Designing a nanobody against a PIN family toxin

How does a binder grip a surface where exposed backbone and small nonpolar patches lie among charged and amide side chains? It must cover the nonpolar groups while compensating any polar group that it takes away from water. This is the problem posed by a site on a putative PIN family toxin from a toxin-antitoxin system of the Microgenomates group. All structures and binding outcomes described here are computed, not measured.

The target sequence, possibly one domain of the protein, is: MIKVFLDANVLFSAANSPTGGSAYVVELARAGKLRLFSSRLAVKEAERNLREKSTEAALLRFYDLLDEVTIELFDTNRARAKKSWEYLVGAKDAPILAAAIVSKAQFLITLDKKHFLNPQVLGIDLPIKILRPGGFIENYL

The starting nanobody is: EVQLVESGGGLVQAGGSLRLSCVASGIRVSLHPLAWYRQPPGNERDWVATIVDDETAYADSVKGRFTVSRDNAKNTLYLQMNSLEPEDTATYYCWDNIKNIWGQGTLVTVSS

Predicted structure:
């Protein structure tokens, strides 16, 4: 079964835009078609951003998502993650990349062009494939 | 079926130029992050350059000398190599990030 690690912005987008690609990936997990992974840090970031930048309805959908869909959580030591990955994806995103690699997910799904979806990162043959929800849907489903 | 086929390698004198081509099938080069790698004789495969949409990145050893580009109509990735040095001698590979597919490579030999 395909294992997919979700970045905070994908969790946010799934709740904020229920008809978008991020939501579709979550719907596939609800249907038993793939396993969802993330980190406690990513979940907290998504929740905070929904509370600060979106509607009550979107936040409630987020809580419904967490209740109805199994998301396995993987965390890493922040200092070790920075040491390993800060040079590539920056200090903020190093813990997300580290957690995704440790989880042994095949894919890290993100919308972050600045820190993940750029030629420096995407030119490296990492042990995990990093791409947008739309790219995952089109190429692996 | 996805395939990447490199061509354009050969023997060139130091200071010379060469353009490598990577013809893709089964993907659209405009939609995939694509990279060039090289493997010097007896060594590991090293990253050379990547193109994602209209953005590019280069290894420090080739900056200012090499340019990665693509022709979407021909579904082809290019590597323009200028001011070649003997240290650029390697087998050059193109790589599709999404499909994790490598070409079979094209040999570049730079003589002094």
């Amino acid at each position: 079964m395909i294992k997919v690690f979700l970045d905070a912005n994908v969790l946010f987008s799934a709740a904020n835009s229920p008809t978008g690609g991020s939501a579709y990936v979550v719907e596939l997990a609800r249907a038993g078609k793939l396993r969802l992974f993330s980190s406690r840090l990513a979940v907290k970031e998504a929740e905070r951003n929904l509370r600060e930048k979106s509607t009550e309805a979107a936040l409630l959908r987020f809580y419904d998502l967490l209740d109805e869909v199994t998301i396995e959580l993987f965390d890493t030591n922040r200092a070790r993650a920075k040491k390993s990955w800060e040079y590539l994806v920056g200090a903020k995103d190093a813990p997300i990349l580290a957690a995704a690699i440790v989880s042994k997910a095949q894919f890290l799904i993100t919308l972050d062009k600045k820190h993940f979806l750029n030629p420096q990162v995407l030119g490296i043959d990492l042990p995990i494939k990093i791409l947008r929800p739309g790219g995952f849907i089109e190429n692996y489903l | 079926e996805v395939q990447l086929v490199e061509s354009g390698g050969g023997l060139v004198q130091a200071g010379g130029s060469l353009r490598l081509s990577c013809v893709a099938s089964g993907i659209r080069v405009s939609l995939h992050p694509l990279a060039w790698y090289r493997q010097p004789p007896g060594n590991e495969r090293d990253w050379v350059a990547t193109i994602v949409d209209d953005e590019t990145a280069y290894a420090d050893s080739v900056k200012g000398r090499f340019t990665v580009s693509r022709d979407n109509a021909k579904n082809t990735l290019y590597l323009q190599m200028n001011s070649l040095e003997p240290e650029d001698t390697a087998t050059y590979y193109c790589w599709d990030n999404i499909k994790n597919i490598w070409g079979q490579g094209t040999l570049v030999t730079v003589s002094s």

Numbering runs sequentially along each chain and follows no antibody scheme. The site includes the target's helical residues Pro119, Leu122 and Gly123, a loop carrying Asp125, a strand from Lys129 to Leu131, and the helical Asn139 and Tyr140. The nanobody meets it with framework residues and its binding loops, CDR1, CDR2 and CDR3. Every substitution is in the binder, and each candidate is compared with the parent sequence, the best design up to that point.

Asn97Gln is predicted to be a neutral change. In CDR3, Asn97 hydrogen-bonds to the backbone of target Leu122, while its own backbone bonds to target Lys129. The longer glutamine instead rests against that leucine and bonds to the backbone of target Ile130, and binder Ile98 loses its packing against target Tyr140. The exchange appears even, and the parent sequence stays.

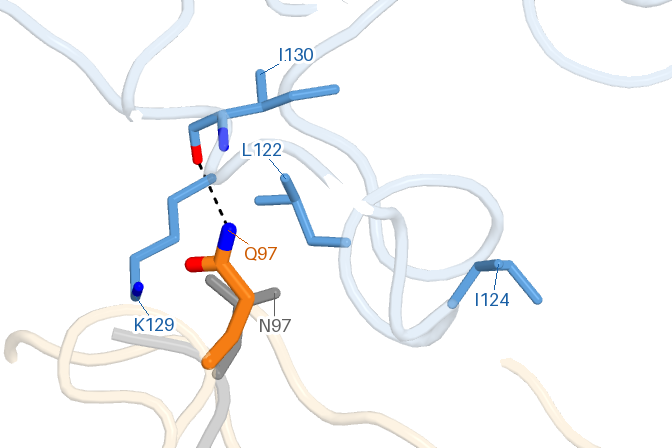
Asn97Gln is shown with the old side chain in gray, the new one in orange, and target Leu122, Ile124, Lys129 and Ile130 in blue. The close-ups each come from a single predicted structure, whose polar contacts are dashed; a bond that most other predictions lack is treated as absent in the text.

Glu55Lys + Ile98Val has no appreciable computed effect on binding. Position 55 in CDR2 lies against target Pro119 with either charge, and valine in CDR3 keeps the isoleucine's contacts with target Asn139 and Tyr140. A salt bridge appears between binder Asp53 and target Arg132, with no net benefit. Neither substitution is kept.

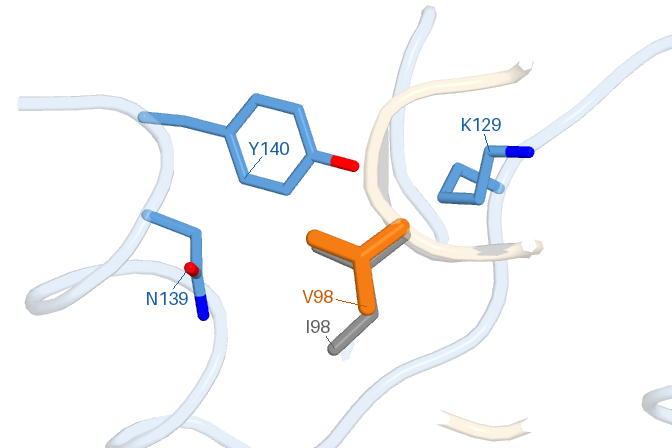
Ile98Val is shown with target Lys129, Asn139 and Tyr140.

For Pro33Ser, predicted affinity is far lower than that of the parent sequence. Both residues touch target Leu122 from CDR1, and the candidate even gains contacts elsewhere, so the contacts do not explain the loss. Proline's ring may hold the loop in shape, and it probably suits a leucine neighbor better than a hydroxyl does.

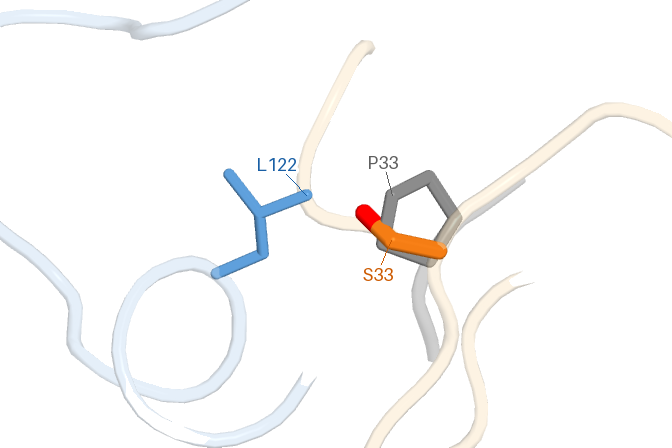
Pro33Ser is shown beside target Leu122.

It would seem that Arg28Ile leaves modelled affinity where it was. Neither side chain at this CDR1 position makes a lasting contact with the target, which plausibly explains why so large a chemical change matters so little. Arg28 stays.

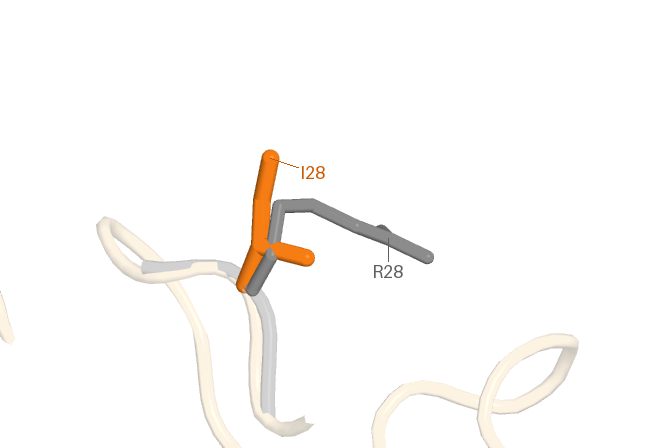
Arg28Ile is shown with no target residue near enough to draw.

Adding Asn97Gln + Lys99Leu is expected to make binding tighter. Gln97 again touches target Leu122 and bonds to the backbone of target Ile130. Nearby in CDR3, leucine gives up the lysine's hydrogen bond to the backbone of target Asn139 but still lies against that residue. Since Asn97Gln alone is neutral, the gain points to Leu99, at least alongside Gln97. Leucine may cover this spot without the cost of pulling a charge out of water. Both substitutions enter the parent sequence.

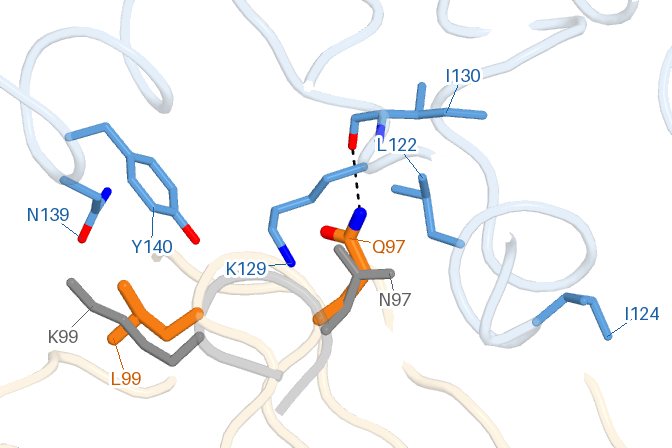
Asn97Gln + Lys99Leu is shown with target Leu122, Ile124, Lys129, Ile130, Asn139 and Tyr140.

The call for Ile98Asp is that predicted binding is sharply down. Ile98 sits against target Asn139, and its backbone hydrogen-bonds to target Tyr140. With aspartate, the binder cannot be placed reliably, so there are no new contacts to interpret. A likely reason is that a carboxylate is costly to bury here. The substitution is dropped.

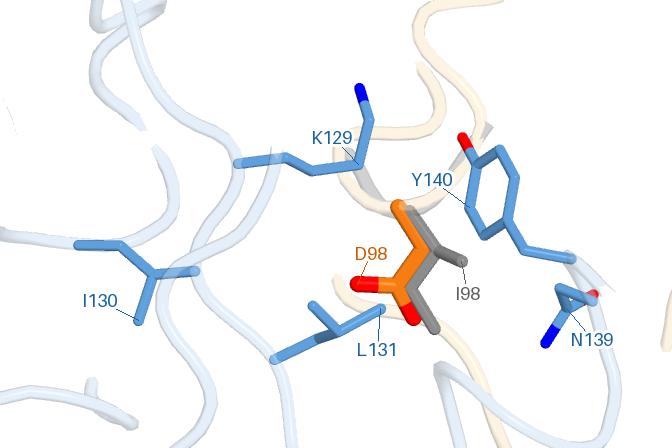
Ile98Asp, laid onto the parent's pose, is shown with target Lys129, Ile130, Leu131, Asn139 and Tyr140.

Asn100Gly amounts to a predicted improvement. This CDR3 asparagine only grazes target Asp125 and Lys129, and glycine grazes just the lysine. Meanwhile, binder Ile98 gains contact with target Leu131. Glycine allows backbone angles that other residues resist, so it may let the loop settle against the target strand. Gly100 is carried forward.

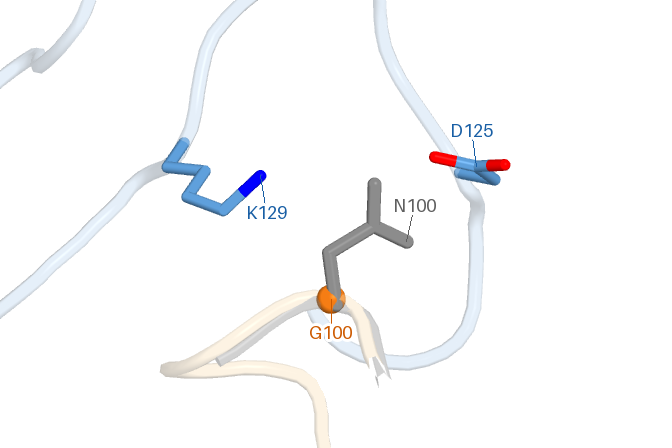
Asn100Gly is shown with target Asp125 and Lys129.

His32Asn + Pro33Gly is computed to be strongly unfavorable. In the parent sequence, His32 hydrogen-bonds to target Asn139 and Pro33 leans on target Leu122. Neither replacement holds a steady contact, so CDR1 loses its footing on both helices. The blame cannot be divided, although the result agrees with Pro33Ser in suggesting that the proline matters. The pair is discarded.

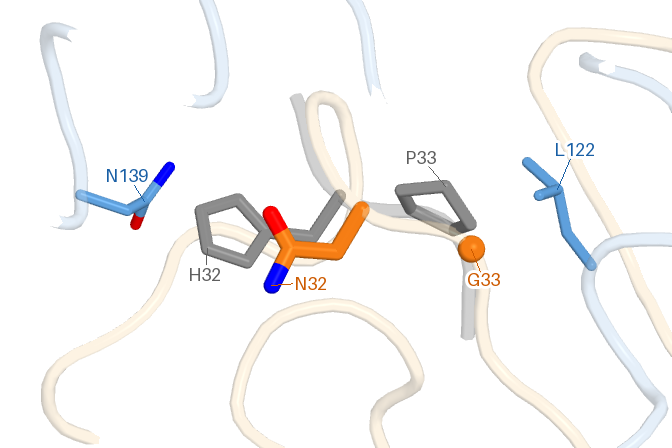
His32Asn + Pro33Gly is shown with target Leu122 and Asn139.

For Ile98Thr, modelled affinity is higher than that of the parent sequence. Threonine keeps the packing against target Leu131 and Asn139 and the backbone hydrogen bond to target Tyr140, so the contacts alone give no reason for the gain. Isoleucine, valine and threonine are all uncharged and branched at the beta carbon, whereas aspartate is neither. Threonine may preserve a useful shape while better suiting partly polar surroundings. It joins the parent sequence.

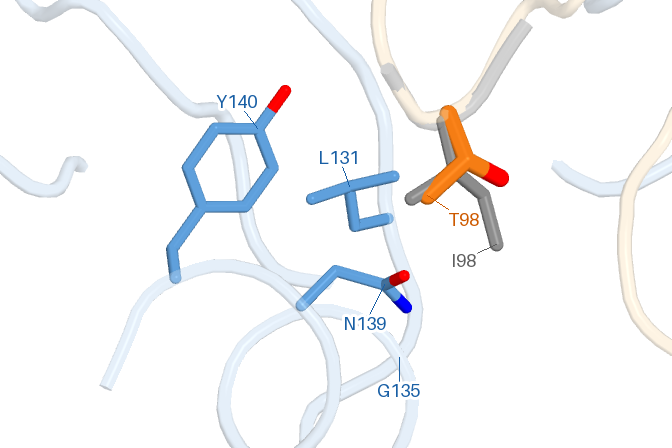
Ile98Thr is shown with target Leu131, Gly135, Asn139 and Tyr140.

It would seem that Glu55Lys + Gly100Arg leaves predicted affinity much lower. Lys55 still touches target Pro119. Where glycine hardly reaches the target, arginine forms a salt bridge with target Asp125, bonds to the backbone of target Leu126, and lies along target Pro127 and Lys129. However, binder Thr98 loses target Leu131, and binder Leu99 loses target Asn139. Attractive new contacts may thus come at the expense of the loop's fit. Arginine is the likelier cause, since Glu55Lys appears in an earlier neutral pair, but it is not tested alone. Neither is kept.

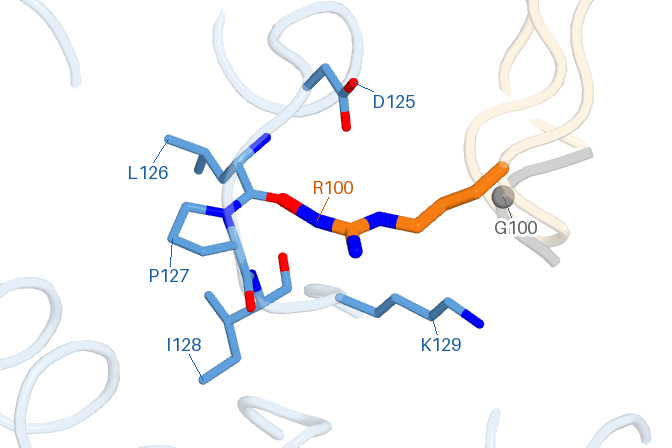
Gly100Arg is shown with target Asp125, Leu126, Pro127, Ile128 and Lys129.

Adding Leu31Met should make predicted binding no different. Leu31 in CDR1 only brushes target Glu138, and methionine finds no lasting partner. The salt bridge from binder Asp53 to target Arg132 appears again without evident benefit, and the parent sequence is unchanged.

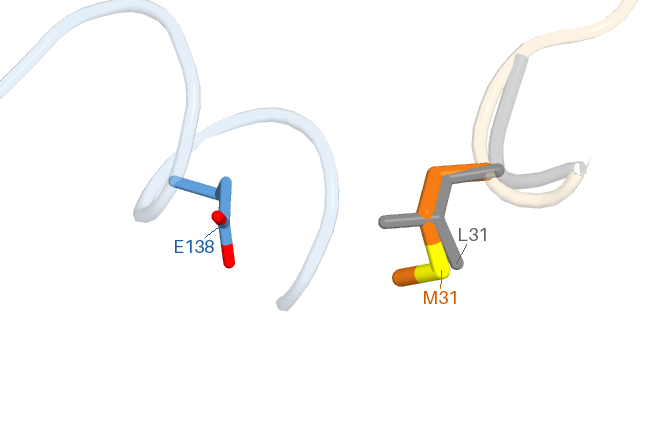
Leu31Met is shown with target Glu138.

The call for Leu31Asn is that computed binding is flat. Asparagine skims target Glu138 much as leucine does, while binder Thr50 loses its hydrogen bond to the backbone of target Pro119 at no apparent cost. Position 31 seems indifferent to polarity, and leucine remains.

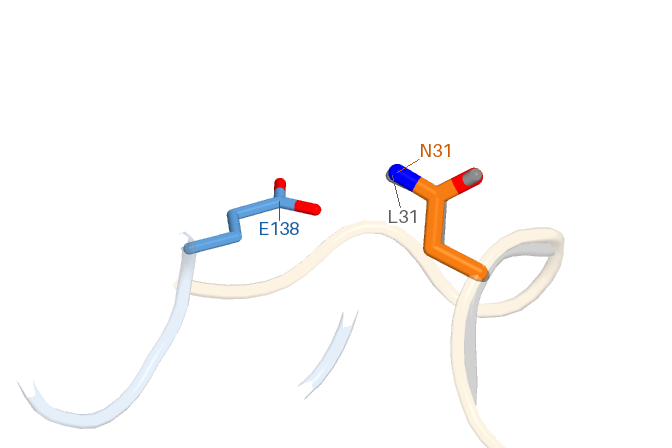
Leu31Asn is shown with target Glu138.

Ala57His + Gln97Tyr is a large predicted setback. In the parent sequence, Ala57 of CDR2 fits against target Pro119 and Gln120, while Gln97 spans target Leu122 and the backbone of target Ile130. The candidate has no dependable bound arrangement. Either ring could crowd a close-fitting position, and tyrosine also removes the glutamine's amide, but these effects cannot be separated. Both substitutions are dropped.

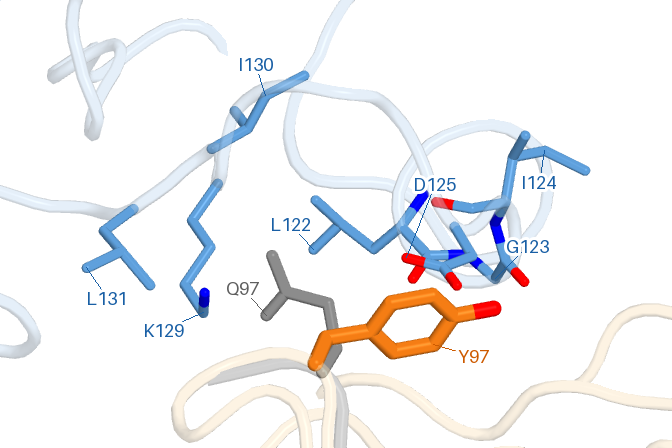
Gln97Tyr, laid onto the parent's pose, is shown with target Leu122 through Asp125 and Lys129 through Leu131.

Leu31His has essentially no effect on modelled binding. Histidine turns the leucine's glancing contact into a hydrogen bond with target Glu138. A bond at the rim probably just replaces bonds to water, which fits the similar results for methionine and asparagine. The parent sequence keeps Leu31.

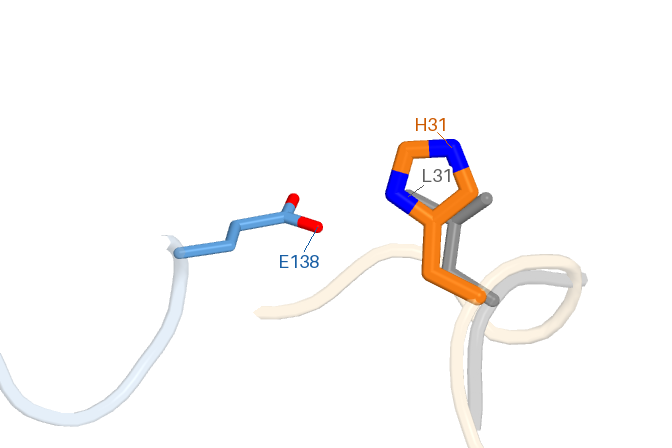
Leu31His is shown with target Glu138.

For Val52Ile + Leu99Ser, expected affinity is far below that of the parent sequence. In CDR2, isoleucine keeps the valine's contacts with target Pro119 and Leu122 and also reaches target Asn118. Serine gives up the leucine's packing against target Asn139 and Tyr140 and merely grazes target Lys129. Binder Gln97 and Thr98 also lose their packing against target Leu122 and Leu131, respectively. A loosened CDR3 is a reasonable inference, although crowding by Ile52 may contribute. The pair is not retained.

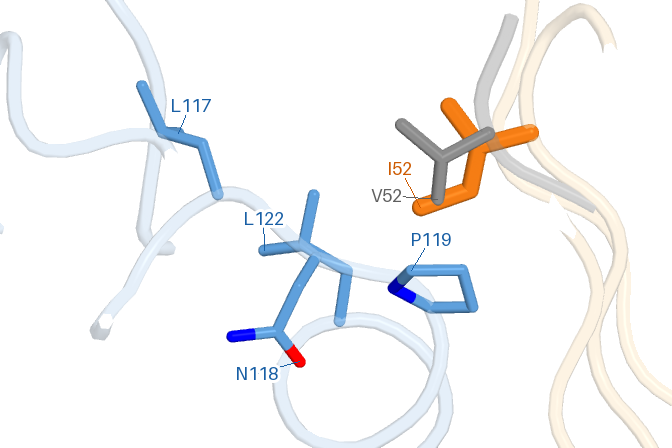
Val52Ile is shown with target Leu117, Asn118, Pro119 and Leu122.

It would seem that Thr50Arg leaves computed affinity much lower. Thr50 in CDR2 nestles against target Pro119 and Gly123 and hydrogen-bonds to the proline's backbone. With arginine, no trustworthy placement emerges. Glycine lets a partner come very close to the target helix, probably leaving no room for a long, charged side chain. Thr50 stays.

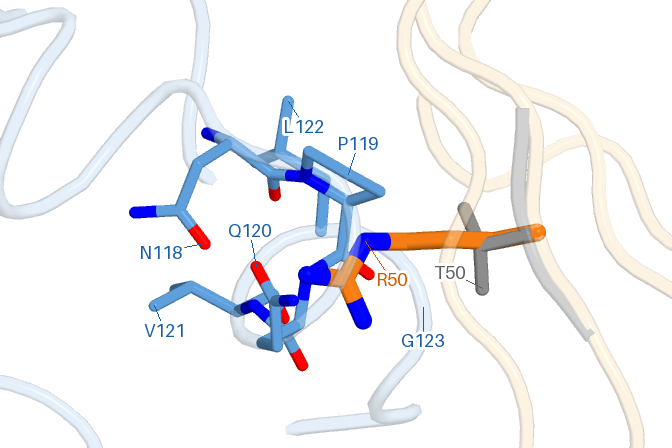
Thr50Arg, laid onto the parent's pose, is shown with target Asn118 through Gly123.

The best design overall carries Asn97Gln + Ile98Thr + Lys99Leu + Asn100Gly, all in CDR3. It is predicted to bind far better than the starting nanobody, and its interface is modelled with confidence.

Its sequence is: EVQLVESGGGLVQAGGSLRLSCVASGIRVSLHPLAWYRQPPGNERDWVATIVDDETAYADSVKGRFTVSRDNAKNTLYLQMNSLEPEDTATYYCWDQTLGIWGQGTLVTVSS

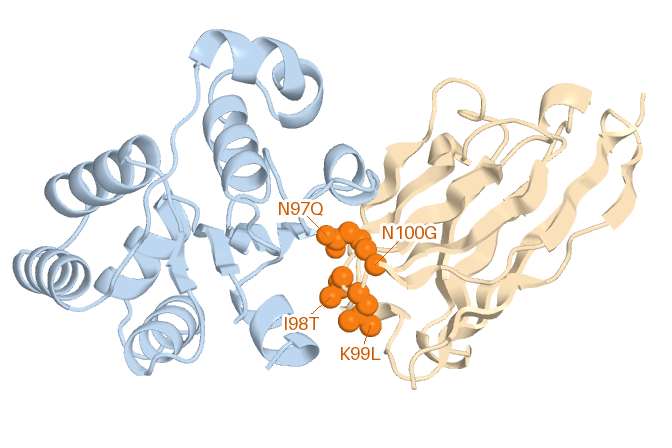
The final complex is shown with the target in pale blue, the binder in pale orange, and the side chains that differ from the start as orange spheres.

Against the target helix from Pro119 to Gly123, the predictions favor compact binder residues: Pro33, Thr50, Val52 and Ala57. The evidence is direct for the first two and comes only from paired substitutions for the others. Binder Tyr37, Trp47 and Trp95 surround target Gly123, with the tyrosine bonding to exposed backbone, and binder His32 bonds to target Asn139, though the individual worth of these residues is untested.

Along the target strand and final helix, the predictions favor an uncharged stretch of CDR3. It has an amide at 97 that reaches target backbone, a beta-branched residue at 98, preferably threonine, a nonpolar leucine at 99, and glycine at 100. They disfavor aspartate at 98, arginine at 50 and loss of the proline at 33, and, less certainly, rings at 57 and 97, serine at 99 and arginine at 100. Binder positions 28 and 31 tolerate the changes tried but offer no gain. In these models, close fit at the center of the site counts for more than added hydrogen bonds or salt bridges at its rim.